# Side-chain substitutions in an antibody Fv modelled against a molybdopterin synthase subunit

The target is the molybdopterin synthase sulfur carrier subunit from Caldisericota.

Target sequence: MKVNLLFFGEAKTIMKQDSIEIEFKGSNIKDLKTFLLKENPKLCNILENSMFAVNMEYRSLDAELKNGDTVAVIPPVEGG

Starting Fv, numbered sequentially along each chain: VH: QVQLQHSGGGLEQPGGSLRISCAASGFTFKHYYMSWVRQAPGKGLQWVSTINPKGDTMHYADSVRGRFTVSRDTSKNMVYLQMNSLRVEDTALYYCVKLNPLDAFWGQGTLVTVSS VL: DIQMTQSPATLSVSPGETVTLSCRASQSIFPSLAWYRHKAGQAPMILVSGASSRASGAPARFSGSGYGTEFTLTITSLQSEDFAVYYCLQSANPRITFGQGTKVEVK

Backbone model:
Amino acid sequence: MKVNLLFFGEAKTIMKQDSIEIEFKGSNIKDLKTFLLKENPKLCNILENSMFAVNMEYRSLDAELKNGDTVAVIPPVEGG
Amino acid sequence: QVQLQHSGGGLEQPGGSLRISCAASGFTFKHYYMSWVRQAPGKGLQWVSTINPKGDTMHYADSVRGRFTVSRDTSKNMVYLQMNSLRVEDTALYYCVKLNPLDAFWGQGTLVTVSS
Amino acid sequence: DIQMTQSPATLSVSPGETVTLSCRASQSIFPSLAWYRHKAGQAPMILVSGASSRASGAPARFSGSGYGTEFTLTITSLQSEDFAVYYCLQSANPRITFGQGTKVEVK
């Protein structure tokens, strides 16, 4: 499955890019999250508390993904 | 480094047509939703249209549905707004914006004037 | 569509004052709320992204807060460039919408 990823906040800093197209084995956001942790273990703490938006709308981890979907990885705002 | 450069604005008569354009750079254009937003003289900001990254799903404000068509060309990093059956009420500064779920990035806009 | 309502419509204040602007959404949109300062003849300037994150380049006197349907922008120690119109934007779906604006003017 291929999706477009958008990175925000600290996720953007760790990934060193705003956006990327990826291919992974899976069908939902939970599978995507697992793939991202394998690709870059530094994302561990960030992804545990991140929100995910699919095509501009927030979704739960069980949300199904389709080929060509755009998924935004939105870490929590730092409290200061 | 994100840049949204507008062109195609101008003067047109009611019932006429005009195409405005936005050239994008400084980001991976094909990954982002794009929108048109306008501001008529003395009015607030009004959303006009949105197009998805692939270019196959479009959304329109009720006031422009059936008259305006948004499109994009990924090979040229361009967004277009074809405006048909223009009305005086369409007179506005038109902005192209790069969207994400948290905010929007704005270009400087292009002026469209519709008058007799 | 998601309706965005800003209050007050106009605010008359002196330089150096602290002000709070309000934005209400017709449904829950957190965190998809941004604040912009808009001066005539310029593109809107982003101040706050994601409800509470101060945008890069925005002065430290701007802060945002809110959740669910209620959001605020606070401006401490107003400067001369802050007399402008302020808009909230929701981007919780592709049909984005703006509040009607709050005009901040000198008393």

All structures and outcomes described here are computational predictions rather than laboratory measurements.

## 1. VH Thr28 and Pro101, VL Pro31 and Gly50

The first variant is VH p.Thr28Ser/VH p.Pro101Ser/VL p.Pro31Leu/VL p.Gly50Ser. VH Pro101, in CDR-H3, rests on target Phe8, Ala53, Met56, Ala72 and Ile74, while VL Pro31 meets target Met51 and Tyr58. VH Thr28 and VL Gly50 only graze target Ser19 and Val77, respectively.

The variant is predicted to weaken binding severely, and the starting design remains the current lead. No reliable pose emerges. A polar serine on the hydrophobic patch under VH Pro101 is a plausible cause, although the substitutions cannot be separated.

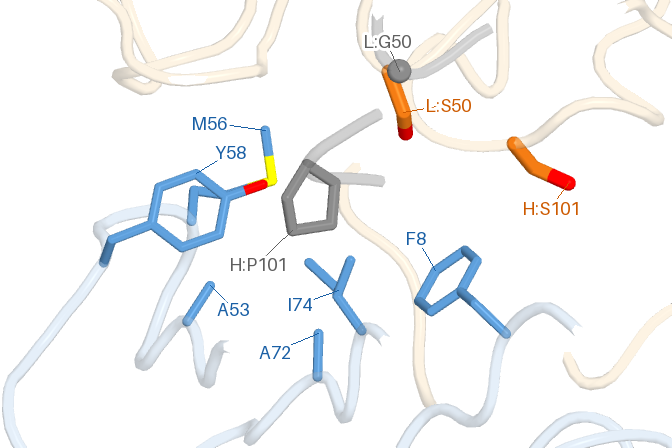
VH p.Pro101Ser/VL p.Gly50Ser laid onto the earlier pose near target Phe8, Met56 and Ile74, with old side chains gray, new ones orange and target residues blue. Throughout, dashed lines are the polar contacts of just the one model drawn; the text goes by what most predictions agree on, which may be fewer bonds.

## 2. VH Tyr33

VH p.Tyr33Gln replaces a CDR-H1 ring that lies against Asn55 and Met56 in a target loop.

The modelled interface deteriorates sharply, and the tyrosine stays. The Fv can no longer be placed with confidence, perhaps because a flexible amide is a poor substitute for a flat aromatic surface beside methionine.

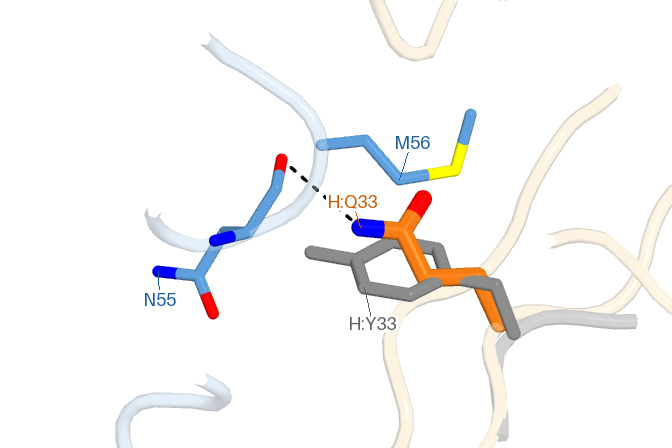
VH p.Tyr33Gln with target Asn55 and Met56.

## 3. VH Pro101

VH p.Pro101Ile exchanges one nonpolar residue for another over the patch formed by target Phe8, Ala53, Met56, Ala72 and Ile74.

This is predicted to destabilize the complex greatly and is not retained. With no convincing pose left, hydrophobicity alone appears insufficient. Proline's compact ring and restricted backbone probably help CDR-H3 fit this surface.

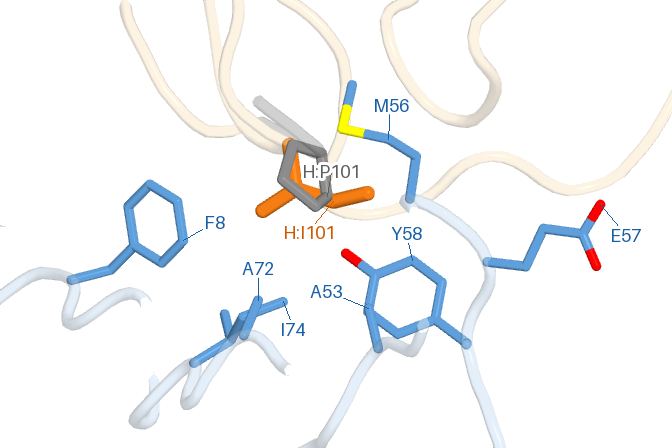
VH p.Pro101Ile with target Phe8, Ala53, Met56, Ala72 and Ile74.

## 4. VL Ser91

VL p.Ser91Ile enlarges a CDR-L3 residue that has only marginal contact with target Met56.

Binding is predicted to weaken considerably, so the current lead stands. The binding mode becomes uncertain. The marginal contact does not explain so large an effect, though a branched side chain might crowd neighbouring loops.

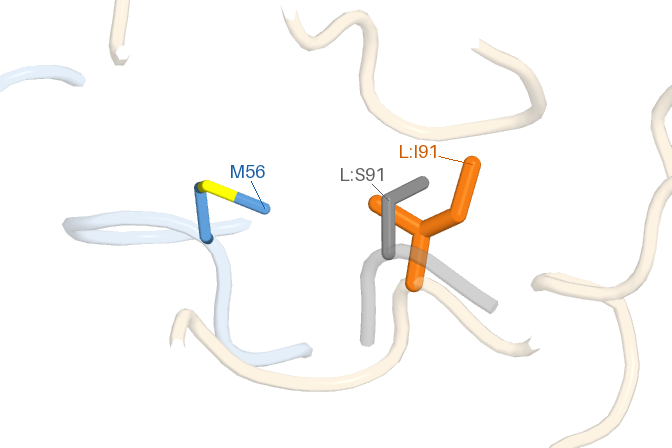
VL p.Ser91Ile with target Met56.

## 5. VH Pro101 and Leu102, VL Ser32 and Asn93

In VH p.Pro101Asp/VH p.Leu102Tyr/VL p.Ser32Val/VL p.Asn93Trp, both CDR-H3 positions originally contact target Phe8 and Ile74. VL Ser32 forms a hydrogen bond to target Tyr58, and VL Asn93 leans on target Glu57.

The modelled interface deteriorates drastically, and the set is discarded. No dependable arrangement is found. Placing a carboxylate on a nonpolar patch and removing a hydrogen-bonding hydroxyl could both contribute.

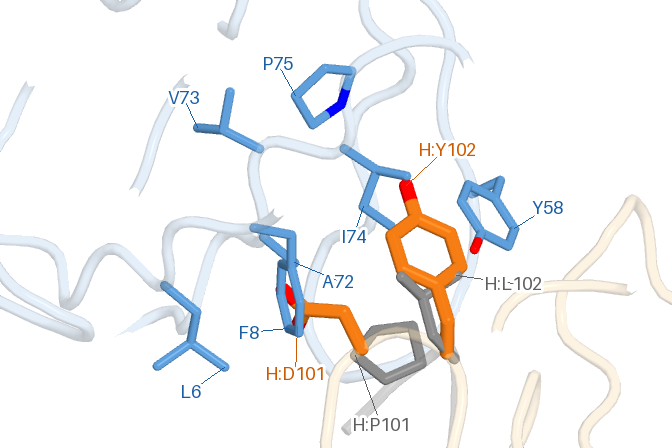
VH p.Pro101Asp/VH p.Leu102Tyr laid onto the earlier pose, with target Phe8, Ala72 and Ile74.

## 6. VH Tyr32, VL Ser32, Gly50 and Asn93

This variant carries VH p.Tyr32Trp/VL p.Ser32Ala/VL p.Gly50Ile/VL p.Asn93Ser. VH Tyr32 covers the target strand residues Leu6 and Ser19. In VL, Ser32 hydrogen-bonds to target Tyr58, Gly50 skims target Val77, and Asn93 contacts target Glu57.

Together they are predicted to destabilize the complex severely, and none is kept. The pose is unresolved. Loss of the serine hydroxyl or crowding at the former glycine might be responsible, but no single substitution can be blamed.

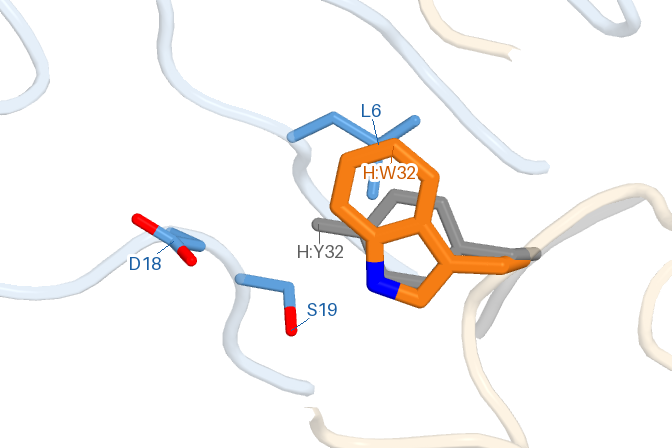
VH p.Tyr32Trp laid onto the earlier pose, with target Leu6, Asp18 and Ser19.

## 7. VH Tyr33 and Pro101, VL Asn93 and Pro94

VH p.Tyr33Trp/VH p.Pro101Ile/VL p.Asn93Phe/VL p.Pro94Thr surrounds target Met56, which VH Tyr33, VH Pro101 and VL Pro94 all contact. VL Asn93 sits against the adjacent target Glu57.

A large weakening of binding is predicted, leaving the current lead unchanged. No trustworthy pose remains. Since VH p.Pro101Ile has this effect alone, the variant reveals little about its other substitutions.

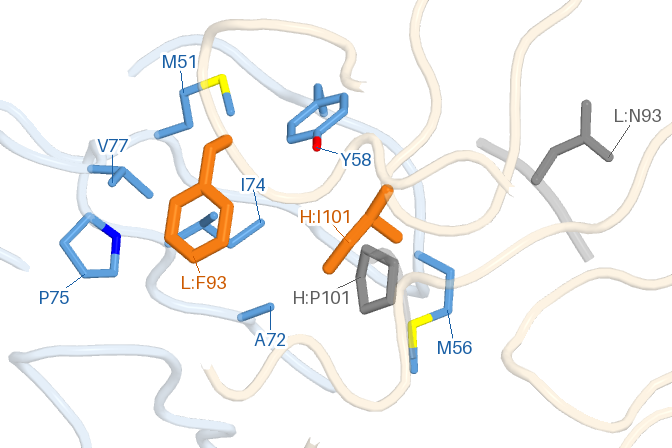
VH p.Pro101Ile/VL p.Asn93Phe with target Met51, Met56, Tyr58 and Ile74.

## 8. VH Tyr32

VH p.Tyr32Val puts a short, branched side chain where the CDR-H1 ring spans target Leu6 and Ser19.

The modelled interface deteriorates greatly, and valine is rejected. The model cannot settle on a pose, possibly because valine lacks the reach and area to cover these strand residues.

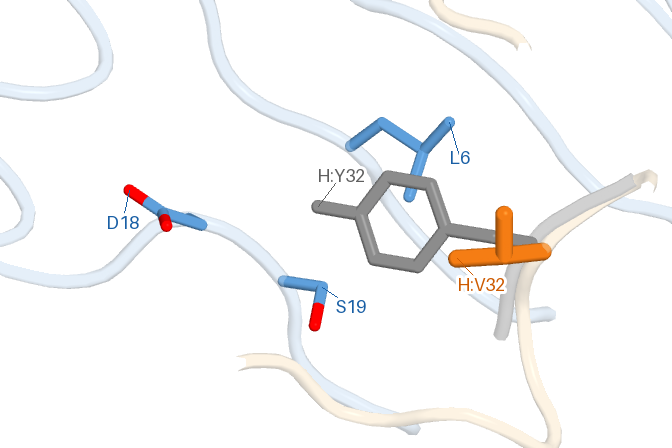
VH p.Tyr32Val laid onto the earlier pose, with target Leu6, Asp18 and Ser19.

## 9. VH His31

VH p.His31Asp alters a CDR-H1 residue that touches target Asn4, Ser19 and Ile20 and hydrogen-bonds to that serine.

The change is predicted to destabilize the complex substantially, so histidine is retained. The Fv has no well-defined placement. Aspartate probably cannot reproduce the ring's combination of packing and hydrogen bonding, and its charge may be unwelcome near target Glu21.

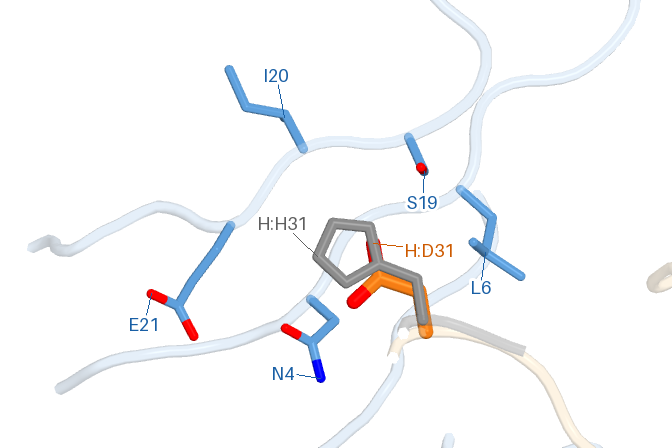
VH p.His31Asp laid onto the earlier pose, with target Asn4, Ser19, Ile20 and Glu21.

## 10. VH Asp103

VH p.Asp103Glu lengthens an acidic CDR-H3 side chain that has no persistent contact with the target.

Binding is nevertheless predicted to weaken sharply, and the starting design stays the current lead. Glutamate makes no lasting contact either, so the contacts offer no explanation. An indirect effect on loop shape is possible.

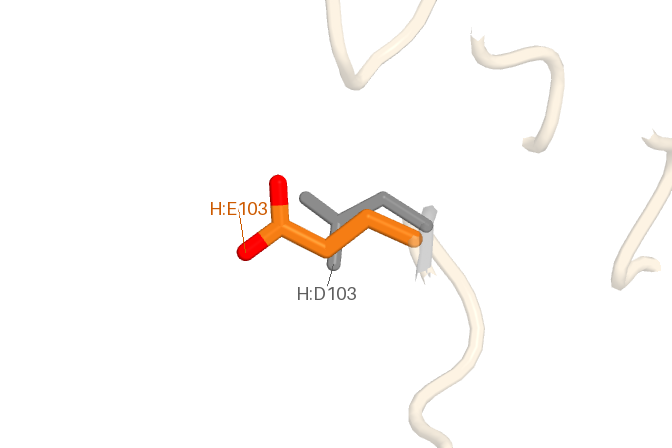
VH p.Asp103Glu, with no target residue close enough to be drawn.

## 11. VL Phe30

VL p.Phe30Gln replaces a CDR-L1 ring that only brushes target Met51.

The modelled interface improves, and this variant becomes the current lead. VL Gln30 lies against both target Met51 and Tyr58. VL Ser32 adds packing to its hydrogen bond with that tyrosine, while VL Asn93 loosens from target Glu57. A slender, flexible side chain may settle into this partly polar edge more easily than a rigid ring.

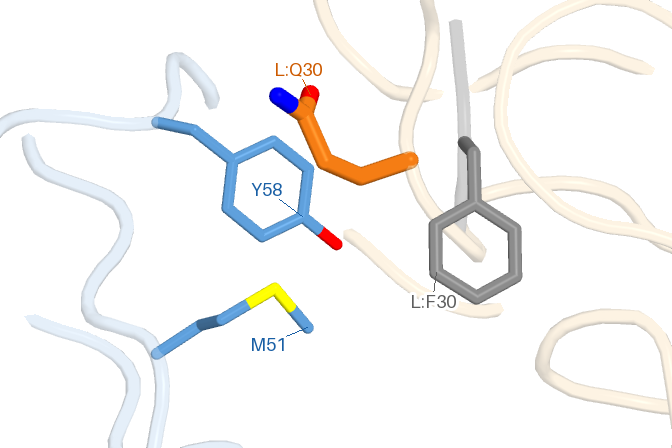
VL p.Phe30Gln with target Met51 and Tyr58.

## 12. VH Tyr32, Pro53 and Pro101, VL Ser32

VH p.Tyr32Val/VH p.Pro53Gly/VH p.Pro101Glu/VL p.Ser32Asn spans both chains. VH Tyr32 covers target Leu6 and Ser19, VH Pro53 in CDR-H2 grazes target Thr70, and VH Pro101 occupies the hydrophobic patch. VL Ser32 engages target Tyr58.

The combination is predicted to destabilize the complex greatly and is dropped. No credible pose results. The valine is already unfavorable alone in the starting design, and glutamate on the nonpolar patch probably adds to the cost.

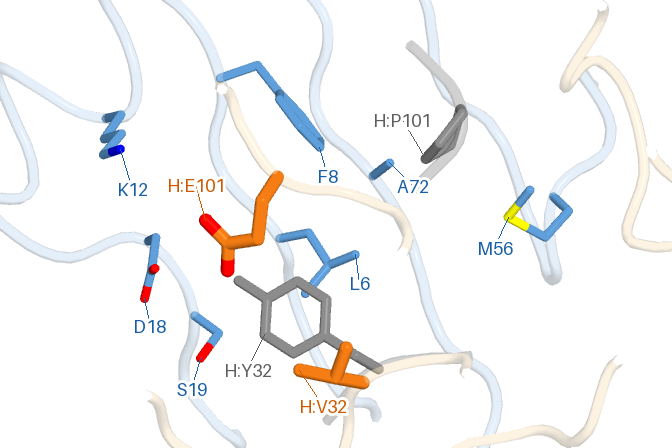
VH p.Pro101Glu/VH p.Tyr32Val laid onto the earlier pose, with target Leu6, Phe8, Ser19 and Met56.

## 13. VH Tyr33

VH p.Tyr33Asn introduces a short amide in place of the ring beside target Asn55 and Met56.

This is predicted to weaken binding, and the current lead keeps its tyrosine. VH Asn33 still reaches target Met56 but not Asn55, and VL Pro31 loses its packing on target Tyr58. As with glutamine, an amide seems to supply too little surface.

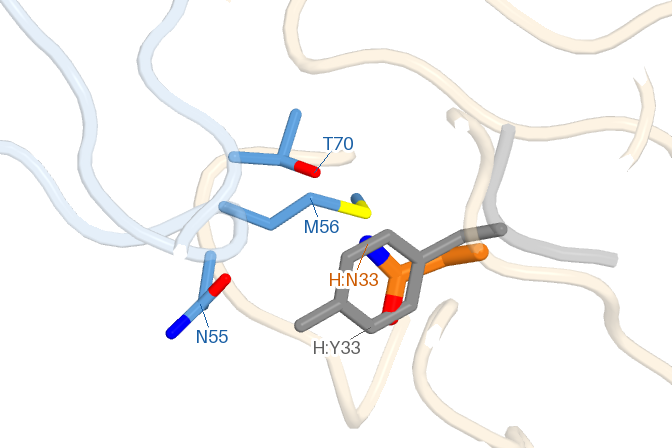
VH p.Tyr33Asn with target Asn55, Met56 and Thr70.

## 14. VH Tyr33

VH p.Tyr33Phe removes only the hydroxyl from the residue that contacts target Asn55 and Met56.

The substitution is predicted to stabilize the complex and enters the current lead alongside VL Gln30. Phenylalanine preserves both contacts. VL Pro94 gains target Glu57, while VH Pro101 eases away from target Met56. The ring therefore appears to be the useful part, and the hydroxyl may cost more to desolvate than it returns.

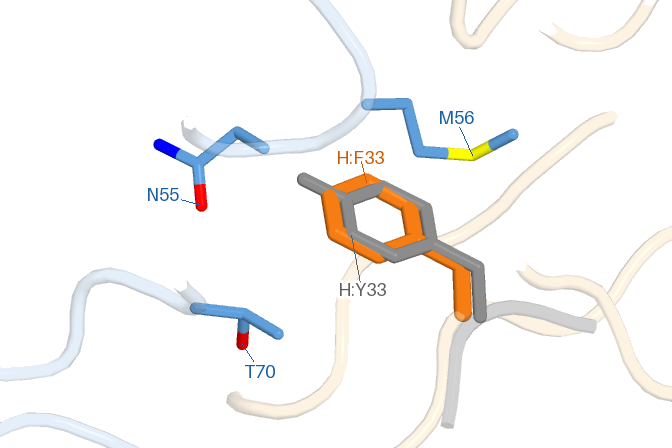
VH p.Tyr33Phe with target Asn55, Met56 and Thr70.

## 15. VH Tyr32, VL Pro31, Ser53 and Asn93

The variant is VH p.Tyr32Trp/VL p.Pro31Ile/VL p.Ser53Asp/VL p.Asn93Thr. VH Tyr32 rests on target Leu6 and Ser19, and VL Pro31 on target Met51 and Tyr58. VL Ser53 lightly touches target Val77, as VL Asn93 does target Met56 and Glu57.

The modelled interface improves, and all four substitutions pass into the current lead. VH Trp32 keeps the old contacts and extends to target Phe8 and Asp18, although VH His31 loses target Asn4. VL Ile31 retains target Met51 and trades Tyr58 for Ile74. VL Asp53 has no steady partner, and VL Thr93 remains peripheral.

Broader nonpolar coverage is a likely reason, but no substitution is isolated. The same tryptophan appears in variant 6, so the outcome there may reflect its companions or the different background.

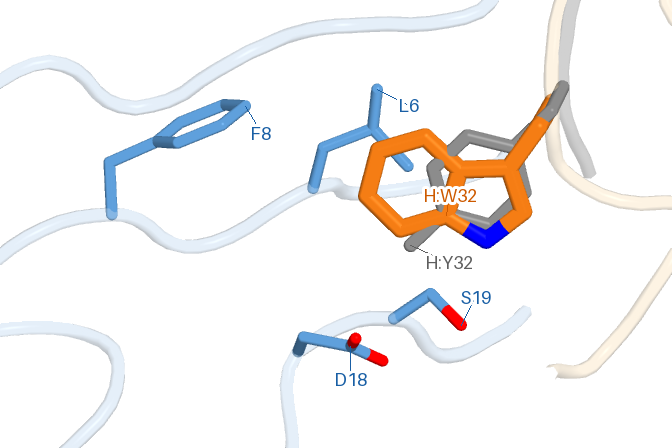
VH p.Tyr32Trp with target Leu6, Phe8, Asp18 and Ser19.

## 16. VH Phe33, Pro53 and Leu102, VL Ser32

VH p.Phe33Met/VH p.Pro53Ser/VH p.Leu102Ser/VL p.Ser32Gly is applied next. VH Phe33 contacts target Asn55 and Met56, VH Pro53 skims target Asn4 and Thr70, and VH Leu102 lies on target Phe8 and Ile74. VL Ser32 hydrogen-bonds to target Tyr58.

Predicted binding weakens drastically, and the current lead is kept. The pose becomes unreliable. An aromatic ring, a hydrophobic contact and a hydrogen bond are removed together, and any of these losses might matter.

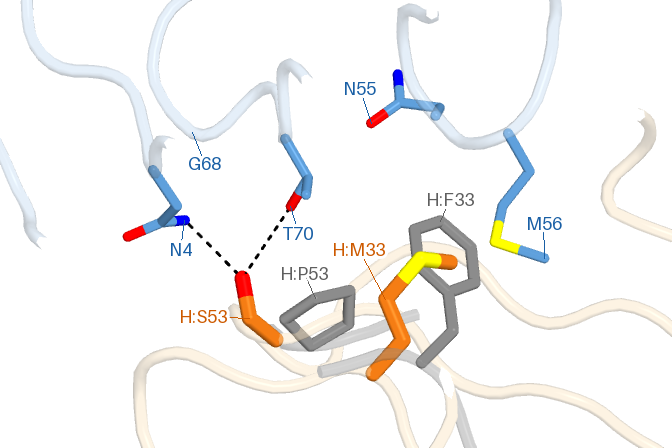
VH p.Phe33Met/VH p.Pro53Ser with target Asn4, Asn55, Met56 and Thr70.

## 17. VH Lys30, Phe33 and Asn100, VL Ala92

VH p.Lys30Arg/VH p.Phe33Trp/VH p.Asn100Arg/VL p.Ala92Asp enlarges each of its residues. VH Lys30 grazes target Asn4, VH Phe33 meets target Asn55 and Met56, and VH Asn100 sits against target Phe8. VL Ala92 contacts target Tyr58.

The set is predicted to destabilize the complex severely and is not adopted. No pose is well supported. Added bulk and charge at close-fitting positions may be responsible, although the individual effects are unknown.

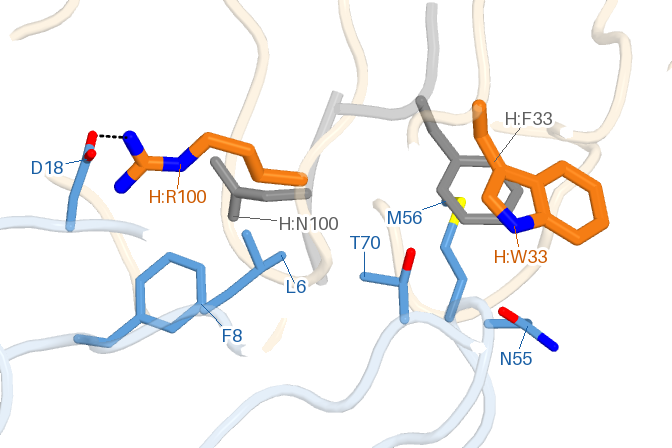
VH p.Phe33Trp/VH p.Asn100Arg with target Leu6, Phe8, Asn55 and Met56.

## What the predictions favor at this target

The best design is variant 15, which carries VH p.Tyr32Trp/VH p.Tyr33Phe/VL p.Phe30Gln/VL p.Pro31Ile/VL p.Ser53Asp/VL p.Asn93Thr. Its interface is confidently modelled, and it is predicted to bind much more strongly than the starting design.

Final Fv: VH: QVQLQHSGGGLEQPGGSLRISCAASGFTFKHWFMSWVRQAPGKGLQWVSTINPKGDTMHYADSVRGRFTVSRDTSKNMVYLQMNSLRVEDTALYYCVKLNPLDAFWGQGTLVTVSS VL: DIQMTQSPATLSVSPGETVTLSCRASQSIQISLAWYRHKAGQAPMILVSGASDRASGAPARFSGSGYGTEFTLTITSLQSEDFAVYYCLQSATPRITFGQGTKVEVK

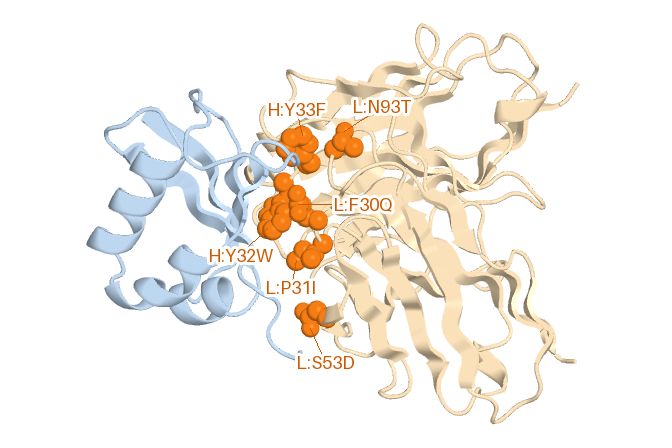
The final complex, with the target pale blue, the binder pale orange and side chains that differ from the start as orange spheres.

The predictions favor compact nonpolar coverage of the target's strand surface. In the final model, VH Pro101 contacts target Phe8, Ala53, Met56, Ala72 and Ile74, supported by VH Asn100 and Leu102. Beside this core, a large aromatic at VH position 32 covers target Leu6, while VH His31 hydrogen-bonds to target Ser19.

At target Asn55 and Met56, the preferred partner is phenylalanine at VH position 33, with VH Leu99 and VL Pro94 also enclosing the methionine. Around target Met51 and Tyr58, glutamine is favored over phenylalanine at VL position 30, and isoleucine is accommodated at VL position 31. The small VL Ser32 and Ala92 sit against the tyrosine, and the serine's hydrogen bond seems worth preserving, though it is never tested alone.

The predictions argue against replacing VH Pro101, and against amides at VH position 33, valine at VH position 32 or aspartate at VH position 31. Residues with little or no target contact also call for caution, since both VL p.Ser91Ile and VH p.Asp103Glu are predicted to weaken binding greatly.